# Mutating a minibinder against a JAB domain protein

The target is a JAB domain-containing protein from Staphylococcus pettenkoferi, possibly a single domain of it. Its site combines strand, helix and loop surfaces.

Target sequence: MKKIKIVDVVLKYIKTIVFEKNAVLDTKDAVDIVQNYLGERDREHLSIICLNARCEPTHLQIVAIGDLCHSTVHPRELMKVAILSNAASIIITHNHPSGYVLTIV

Starting binder, 84 residues: GDKIEFKLSVDVEVDPEDKTIKLIDLELRVFLNGNPVFRVRVISDPGADASSFEILSKIMLEFYDFFKELAGTEEFREFLRRLQ

This is the structural model for those sequences.
């Protein structure tokens, strides 16, 4: 006898942030989106931004925090949000702990 | 049939005076029949170091391996077709 679970797959909404530009054009735009949500944190983060075909950011996921950023984060897991958001591209951002205070010029 | 191609680009800039990394930007582009259909970029915030490059390059290489394994599947080809 085999049991089959009937399920759905959804993205869990957390909150909405605002991106003031129309599209993500350079690395600074991507870093700014992540910093807008995370702020200044003392821990390492790995994040993924999903973009549509017009390079407009639609979704952000914080994938790993602290020591987990050094663990293998398999592309299979990273692609889940990309597929569910219908992304045309993704940007994966690694941010350093707050001990690195640098300004993007 | 459908032809899938990958192009990988690497852009790393280092300030020659203070030796800080100004930019790590690794890009994997996926093409279907010569058309760009998907892009993975892996970037760091400013002030990255050699350990940042190791982390980001490992992620990019894992993406390349993952997509190469998927390239033979109809599910991945259908995903790419929907992006055109």
């Amino acid at each position: 006898m085999k049991k089959i679970k009937i399920v759905d797959v959804v993205l869990k909404y957390i909150k909405t942030i605002v991106f003031e530009k129309n599209a993500v054009l350079d690395t600074k735009d991507a870093v700014d989106i992540v910093q807008n949500y995370l702020g200044e944190r003392d821990r390492e983060h790995l994040s993924i931004i999903c973009l549509n075909a017009r390079c407009e950011p639609t979704h952000l996921q914080i994938v790993a925090i602290g020591d987990l950023c050094h663990s293998t984060v398999h592309p299979r897991e990273l692609m889940k949000v990309a597929i569910l958001s219908n992304a045309a591209s993704i940007i994966i951002t690694h941010n350093h702990p707050s001990g690195y205070v640098l300004t993007i010029v | 049939g459908d032809k899938i191609e990958f192009k990988l680009s690497v852009d790393v800039e280092v300030d020659p005076e203070d030796k800080t990394i100004k930019l790590i930007d690794l890009e994997l582009r996926v093409f279907l029949n010569g058309n760009p259909v998907f892009r993975v970029r892996v970037i760091s915030d400013p002030g990255a170091d050699a350990s940042s490059f190791e982390i980001l390059s490992k992620i990019m290489l894992e993406f390349y391996d993952f997509f190469k394994e998927l390239a033979g599947t109809e599910e991945f080809r259908e995903f790419l077709r929907r992006l055109q």

All structures and binding outcomes here are computed, not measured. Each trial mutates the binder's parent sequence, the best design so far, which changes only where stated.

## Trial 1

What do S44W and F66H do to affinity for the target?

Prediction: They lower it sharply. Binder H66, in the first helix, still meets target H74, P75 and R76, but is less hydrophobic. Bulky W44 only grazes target H94, and may disturb its neighbor D45, which loses target V31 and a hydrogen bond to H96.

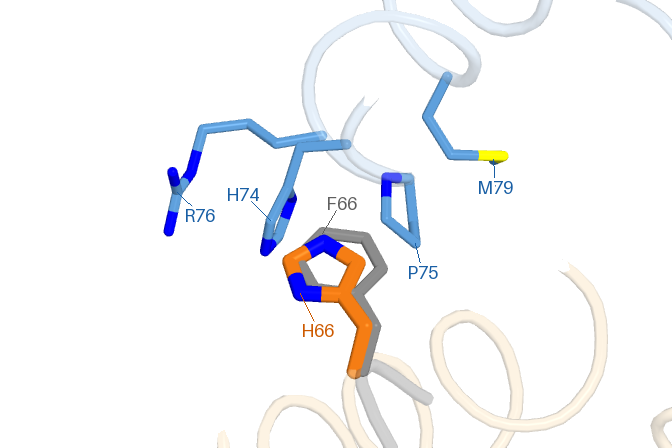
F66H near target H74, P75 and R76, with the old side chain gray, the new one orange and target residues blue. The close-ups each come from a single predicted structure, whose polar contacts are dashed; some don't hold up in repeat predictions, and the text doesn't count them.

## Trial 2

Is the R39P, S52A variant predicted to bind more strongly?

Prediction: No, far more weakly, and it cannot be placed reliably. In the parent, loop residue R39 makes a backbone hydrogen bond with target I90, and helical S52 brushes target H94 and H96. Neither mutation can be singled out.

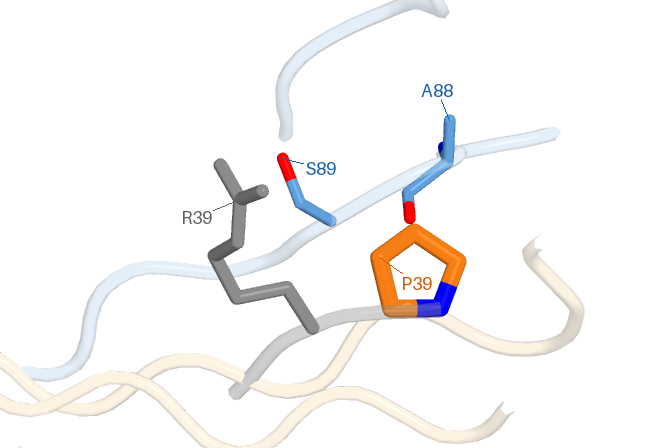
R39P laid onto the parent's pose, beside target A88 and S89.

## Trial 3

Would I43S with P46T raise or lower binding?

Prediction: Lower it greatly, most likely. Binder 43 lies in the strand that pairs with the target. Serine keeps the backbone bonds but loses target I91 and T93, suggesting it is too small. Binder T46, in the following loop, only skims target H96.

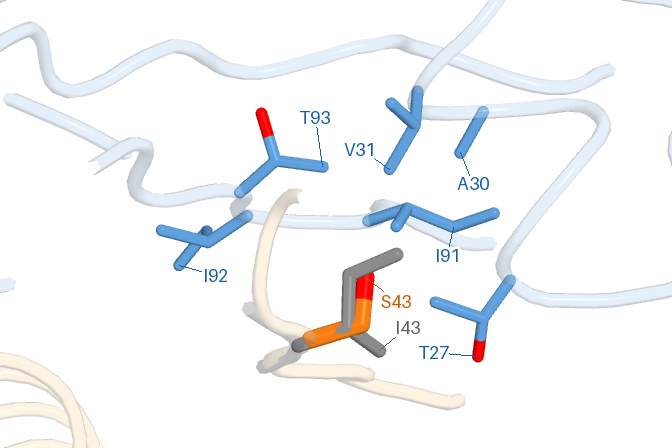
I43S near target T27, I91 and T93.

## Trial 4

If built, would the I43P, P46E variant beat the parent sequence?

Prediction: Probably not; it would fall far short. Binder position 43 loses its backbone bonds to target I92 and H94, and the binder shifts. Proline has no amide hydrogen to donate, which plausibly disrupts the pairing. Binder E46 finds no lasting partner.

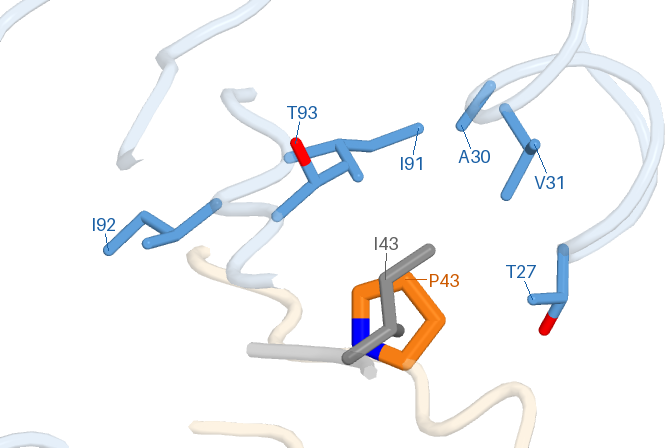
I43P near target T27, I91 and T93.

## Trial 5

Is this binder improved by R41L and L56F?

Prediction: It appears not; binding worsens greatly. Binder L41 retains its strand bonds to target I90 and I92, and helical F56 still touches target H94. Binder 43, however, loses its backbone bond to that histidine, possibly through crowding by the larger ring.

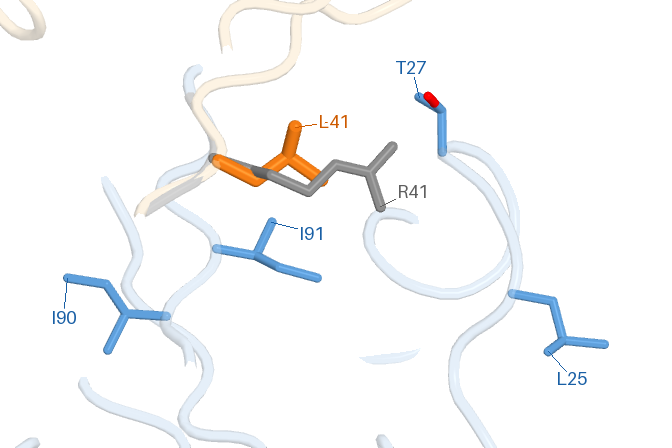
R41L near target I90 and I91.

## Trial 6

What do V40M and A48G do to affinity?

Prediction: They reduce it steeply. The binder's strand residue 40 rests on target I90 before and after, while loop residue 48 has no stable contact either way. The contacts do not explain the drop.

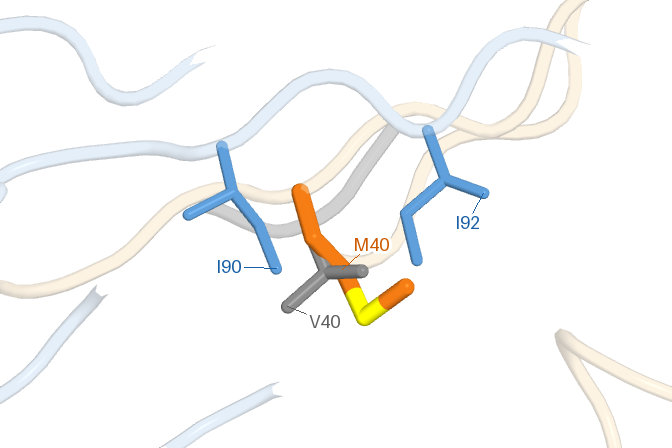
V40M beside target I90 and I92.

## Trial 7

Is the D25Y, V40I variant expected to bind more strongly?

Prediction: No, much more weakly. Binder Y25, on another strand, loses aspartate's contact with target T27, and the binder moves, although I40 still reaches target I90. Both larger residues at 40 accompany losses, hinting at limited room, but neither is tested alone.

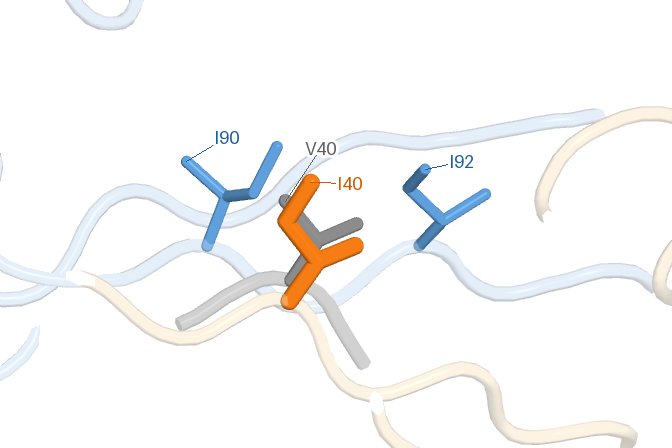
V40I beside target I90 and I92.

## Trial 8

Relative to the parent sequence, would E62K with F67A raise or lower binding?

Prediction: Lower it considerably, in all likelihood. In the binder's first helix, the charge reversal at 62 trades target P75 for I104, and A67 cannot reach target M79. The binder shifts and other side chains meet that methionine, apparently without compensating.

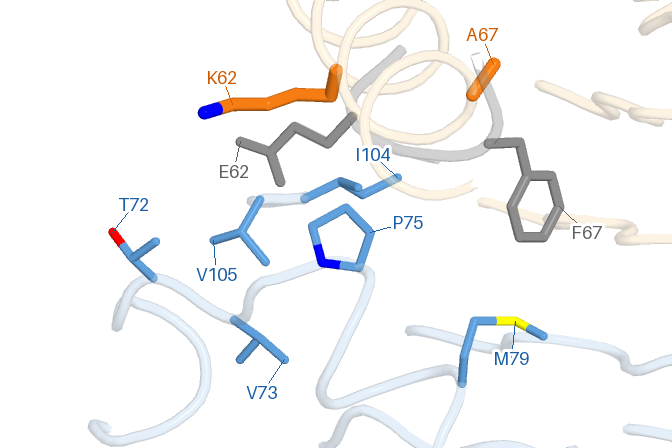
E62K and F67A near target P75, M79 and I104.

## Trial 9

Would a variant with F38M and A48L outdo the parent sequence?

Prediction: Probably not; it would trail badly. The binder's loop residue F38 spans target M79, A88, S89 and I90, whereas methionine reaches only the first two. A broad ring seems better suited here. Binder L48 merely grazes target H96 and L102.

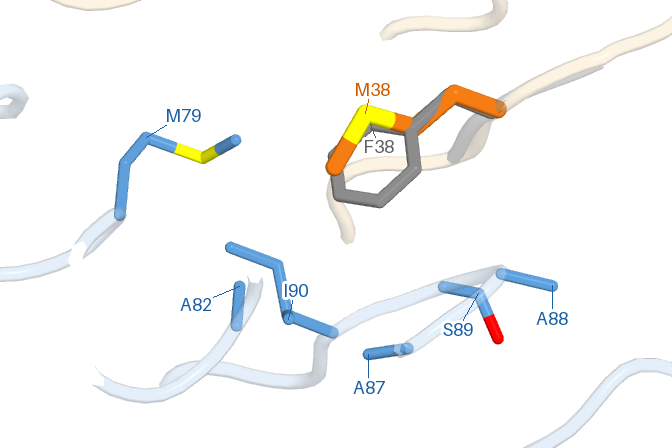
F38M near target M79, A88, S89 and I90.

## Trial 10

Do S44V and F79I improve this binder?

Prediction: Apparently not; binding falls steeply, and no dependable pose emerges. In the parent, F79 in the second helix covers target M79 and I83, while S44 lightly touches target V31 and H94. Losing either the ring or the small hydroxyl side chain could matter.

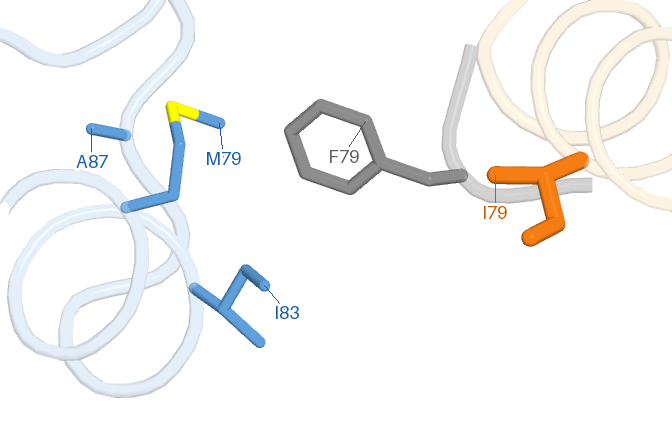
F79I near target M79 and I83.

## Trial 11

How do I43V and F66M affect affinity?

Prediction: They lower it. Binder V43 preserves isoleucine's contacts, and D45 gains a hydrogen bond to target H96. Binder M66 keeps target P75 and R76 but loses H74, so the missing phenyl ring is a plausible, unproven cause.

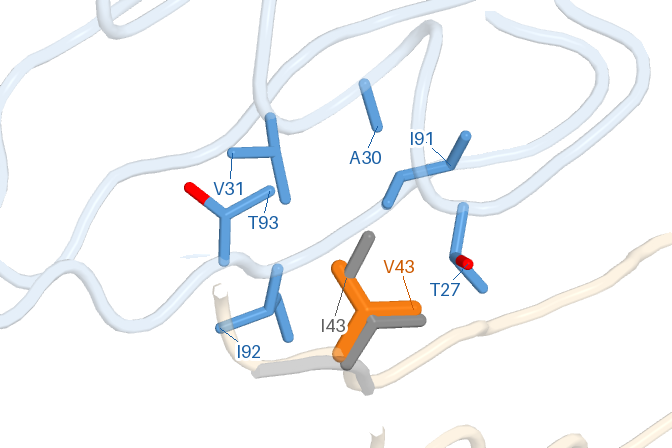
I43V near target T27, I91 and T93.

## Trial 12

Is the D45Y, L56N variant predicted to bind more strongly?

Prediction: No, it appears comparable. The binder's loop residue Y45 extends to target Q35 and T93 and hydrogen-bonds to target H45, while N56 bonds to target H94. Binder I55 and I59 lose target H70 and L46, respectively, so gains and losses may cancel.

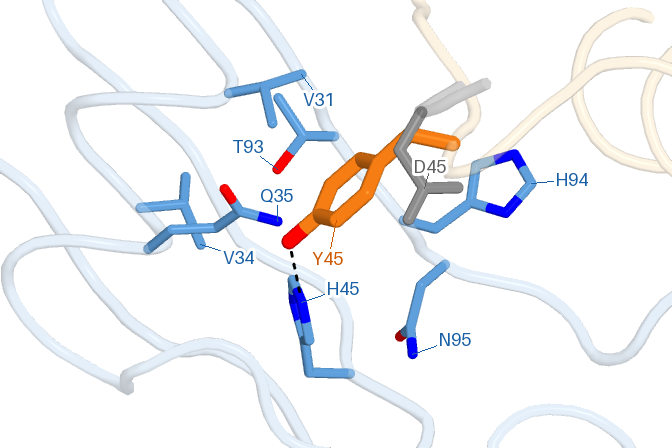
D45Y among target V31, Q35, H45 and T93.

## Trial 13

Would D25S with F38I strengthen or weaken binding?

Prediction: Weaken it greatly, most likely. Binder S25 lets go of target T27, and I38 holds none of phenylalanine's contacts. As in trial 9, an aliphatic side chain seems unable to cover the patch between target M79 and I90.

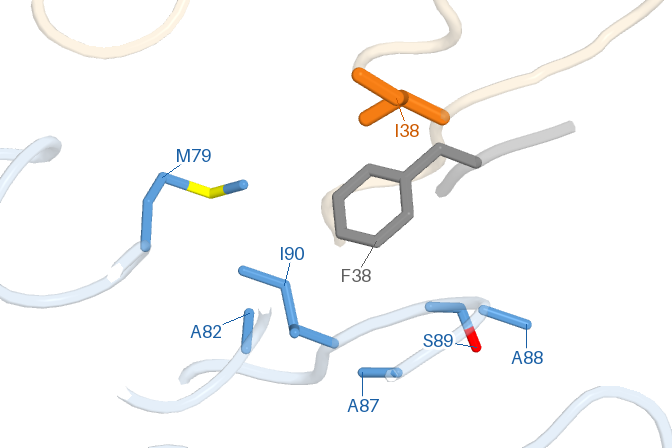
F38I near target M79, A88 and I90.

## Trial 14

If built, would the I43T, I55F variant beat the parent sequence?

Prediction: Most likely, yes. In the binder's first helix, F55 exchanges target H70 and H94 for L46 and L68, greasy partners that suit its ring. Binder T43 gives up target I91 but, unlike serine, keeps T93. Binder S44 and D45 gain hydrogen bonds to target H94 and H96, respectively. The mutations cannot be credited separately, and both enter the parent sequence.

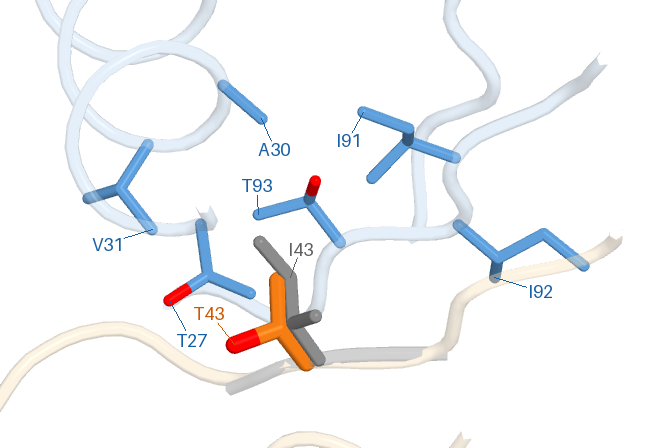
I43T near target T27, I91 and T93.

## Trial 15

Is this binder improved by R39P and S51E?

Prediction: It appears so, and both are carried forward. Binder P39 keeps the backbone bond to target I90 and adds contact with S89, perhaps stiffening the loop as F38 reaches target A87. Helical E51 touches target C69, where serine had no partner. The loss in trial 2 may therefore reflect S52A or the earlier parent.

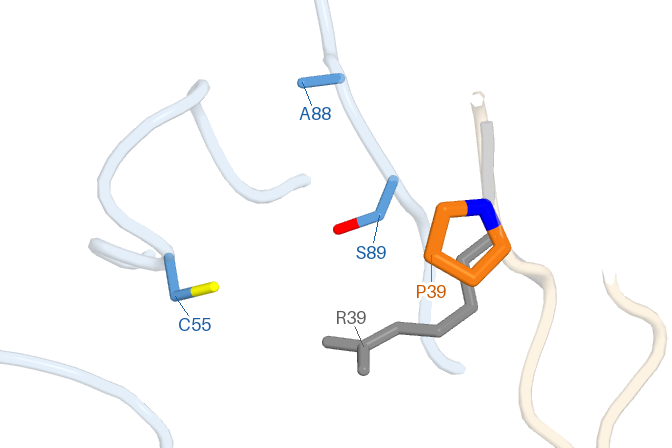
R39P beside target A88 and S89.

## Trial 16

What do I59L and L61S do to affinity?

Prediction: They leave it about unchanged. In the binder's first helix, L59 swaps target L46 for L78 and I92, seemingly an even hydrophobic trade. Binder 61 stays clear of the target.

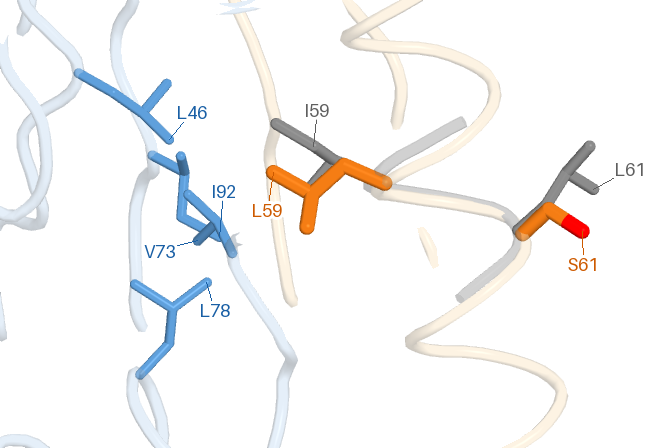
I59L and L61S, with target L46, L78 and I92.

## Trial 17

Is the I59L, L83I variant expected to bind more strongly?

Prediction: No, about equally. Binder L59 repeats its swap, and binder 83, in the second helix, only brushes target A87 and A88 before and after. Either isomer appears acceptable at both positions.

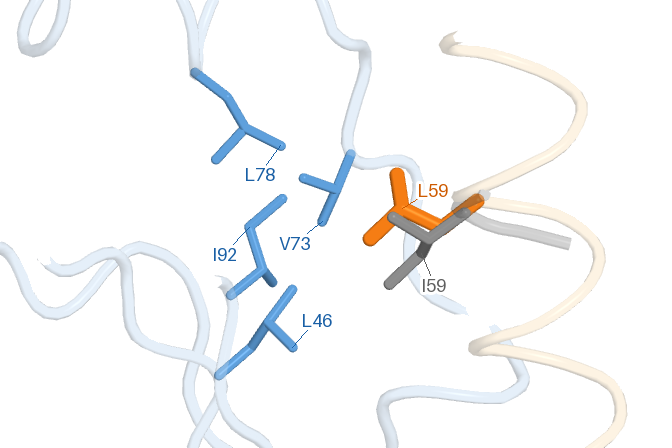
I59L near target L46, L78 and I92.

## Trial 18

Would F55M with E62P raise or lower binding?

Prediction: Lower it sharply, most likely, leaving the binder's placement uncertain. The parent's F55 lies against target L46, L68 and C69, and its E62 against target P75. Methionine removes the ring, and proline may break the helix.

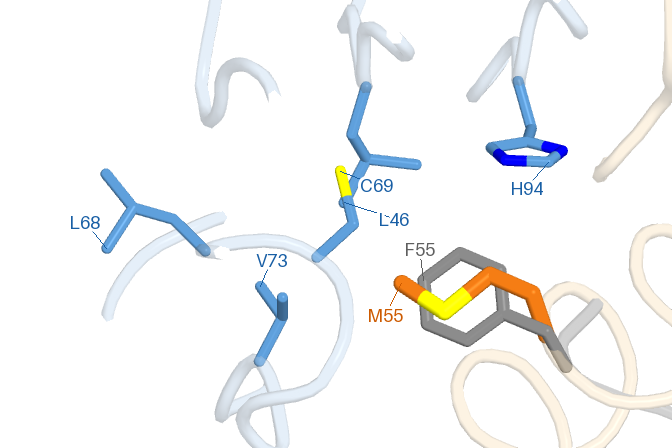
F55M near target L46, L68 and C69.

## What the target wants from a binder

The best design comes from trial 15 and carries R39P, I43T, S51E and I55F. It is predicted to bind better than the start, with a confidently modelled interface.

Final sequence: GDKIEFKLSVDVEVDPEDKTIKLIDLELRVFLNGNPVFPVRVTSDPGADAESFEFLSKIMLEFYDFFKELAGTEEFREFLRRLQ

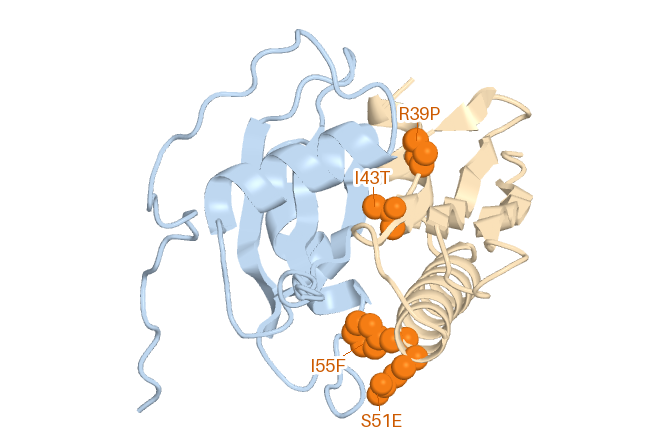
The final complex, with the target pale blue, the binder pale orange and mutated side chains as orange spheres.

Because every trial pairs mutations, single-position preferences remain inferences. The predictions favor a continuous backbone pairing between binder residues 39 to 45 and target I90, I92 and H94. Along it, they favor proline at 39 alongside E51, compact valine at 40, threonine at 43 alongside F55, and serine and aspartate at 44 and 45 to hydrogen-bond with target H94 and H96. Binder D25 appears worth keeping against target T27.

They also favor phenylalanines on the surrounding surface: binder F38, F67 and F79 around target M79, F55 on target L46 and L68, and F66 on target H74 through R76. Binder F63 bridges the target's helix and strand but is never varied. Binder 59 accepts isoleucine or leucine.

The predictions argue against replacing the tested rings, enlarging binder 40 or 44, putting serine at 43, or placing proline at 43 or 62. Extra contacts, like those of binder Y45, need not improve predicted binding when others are lost.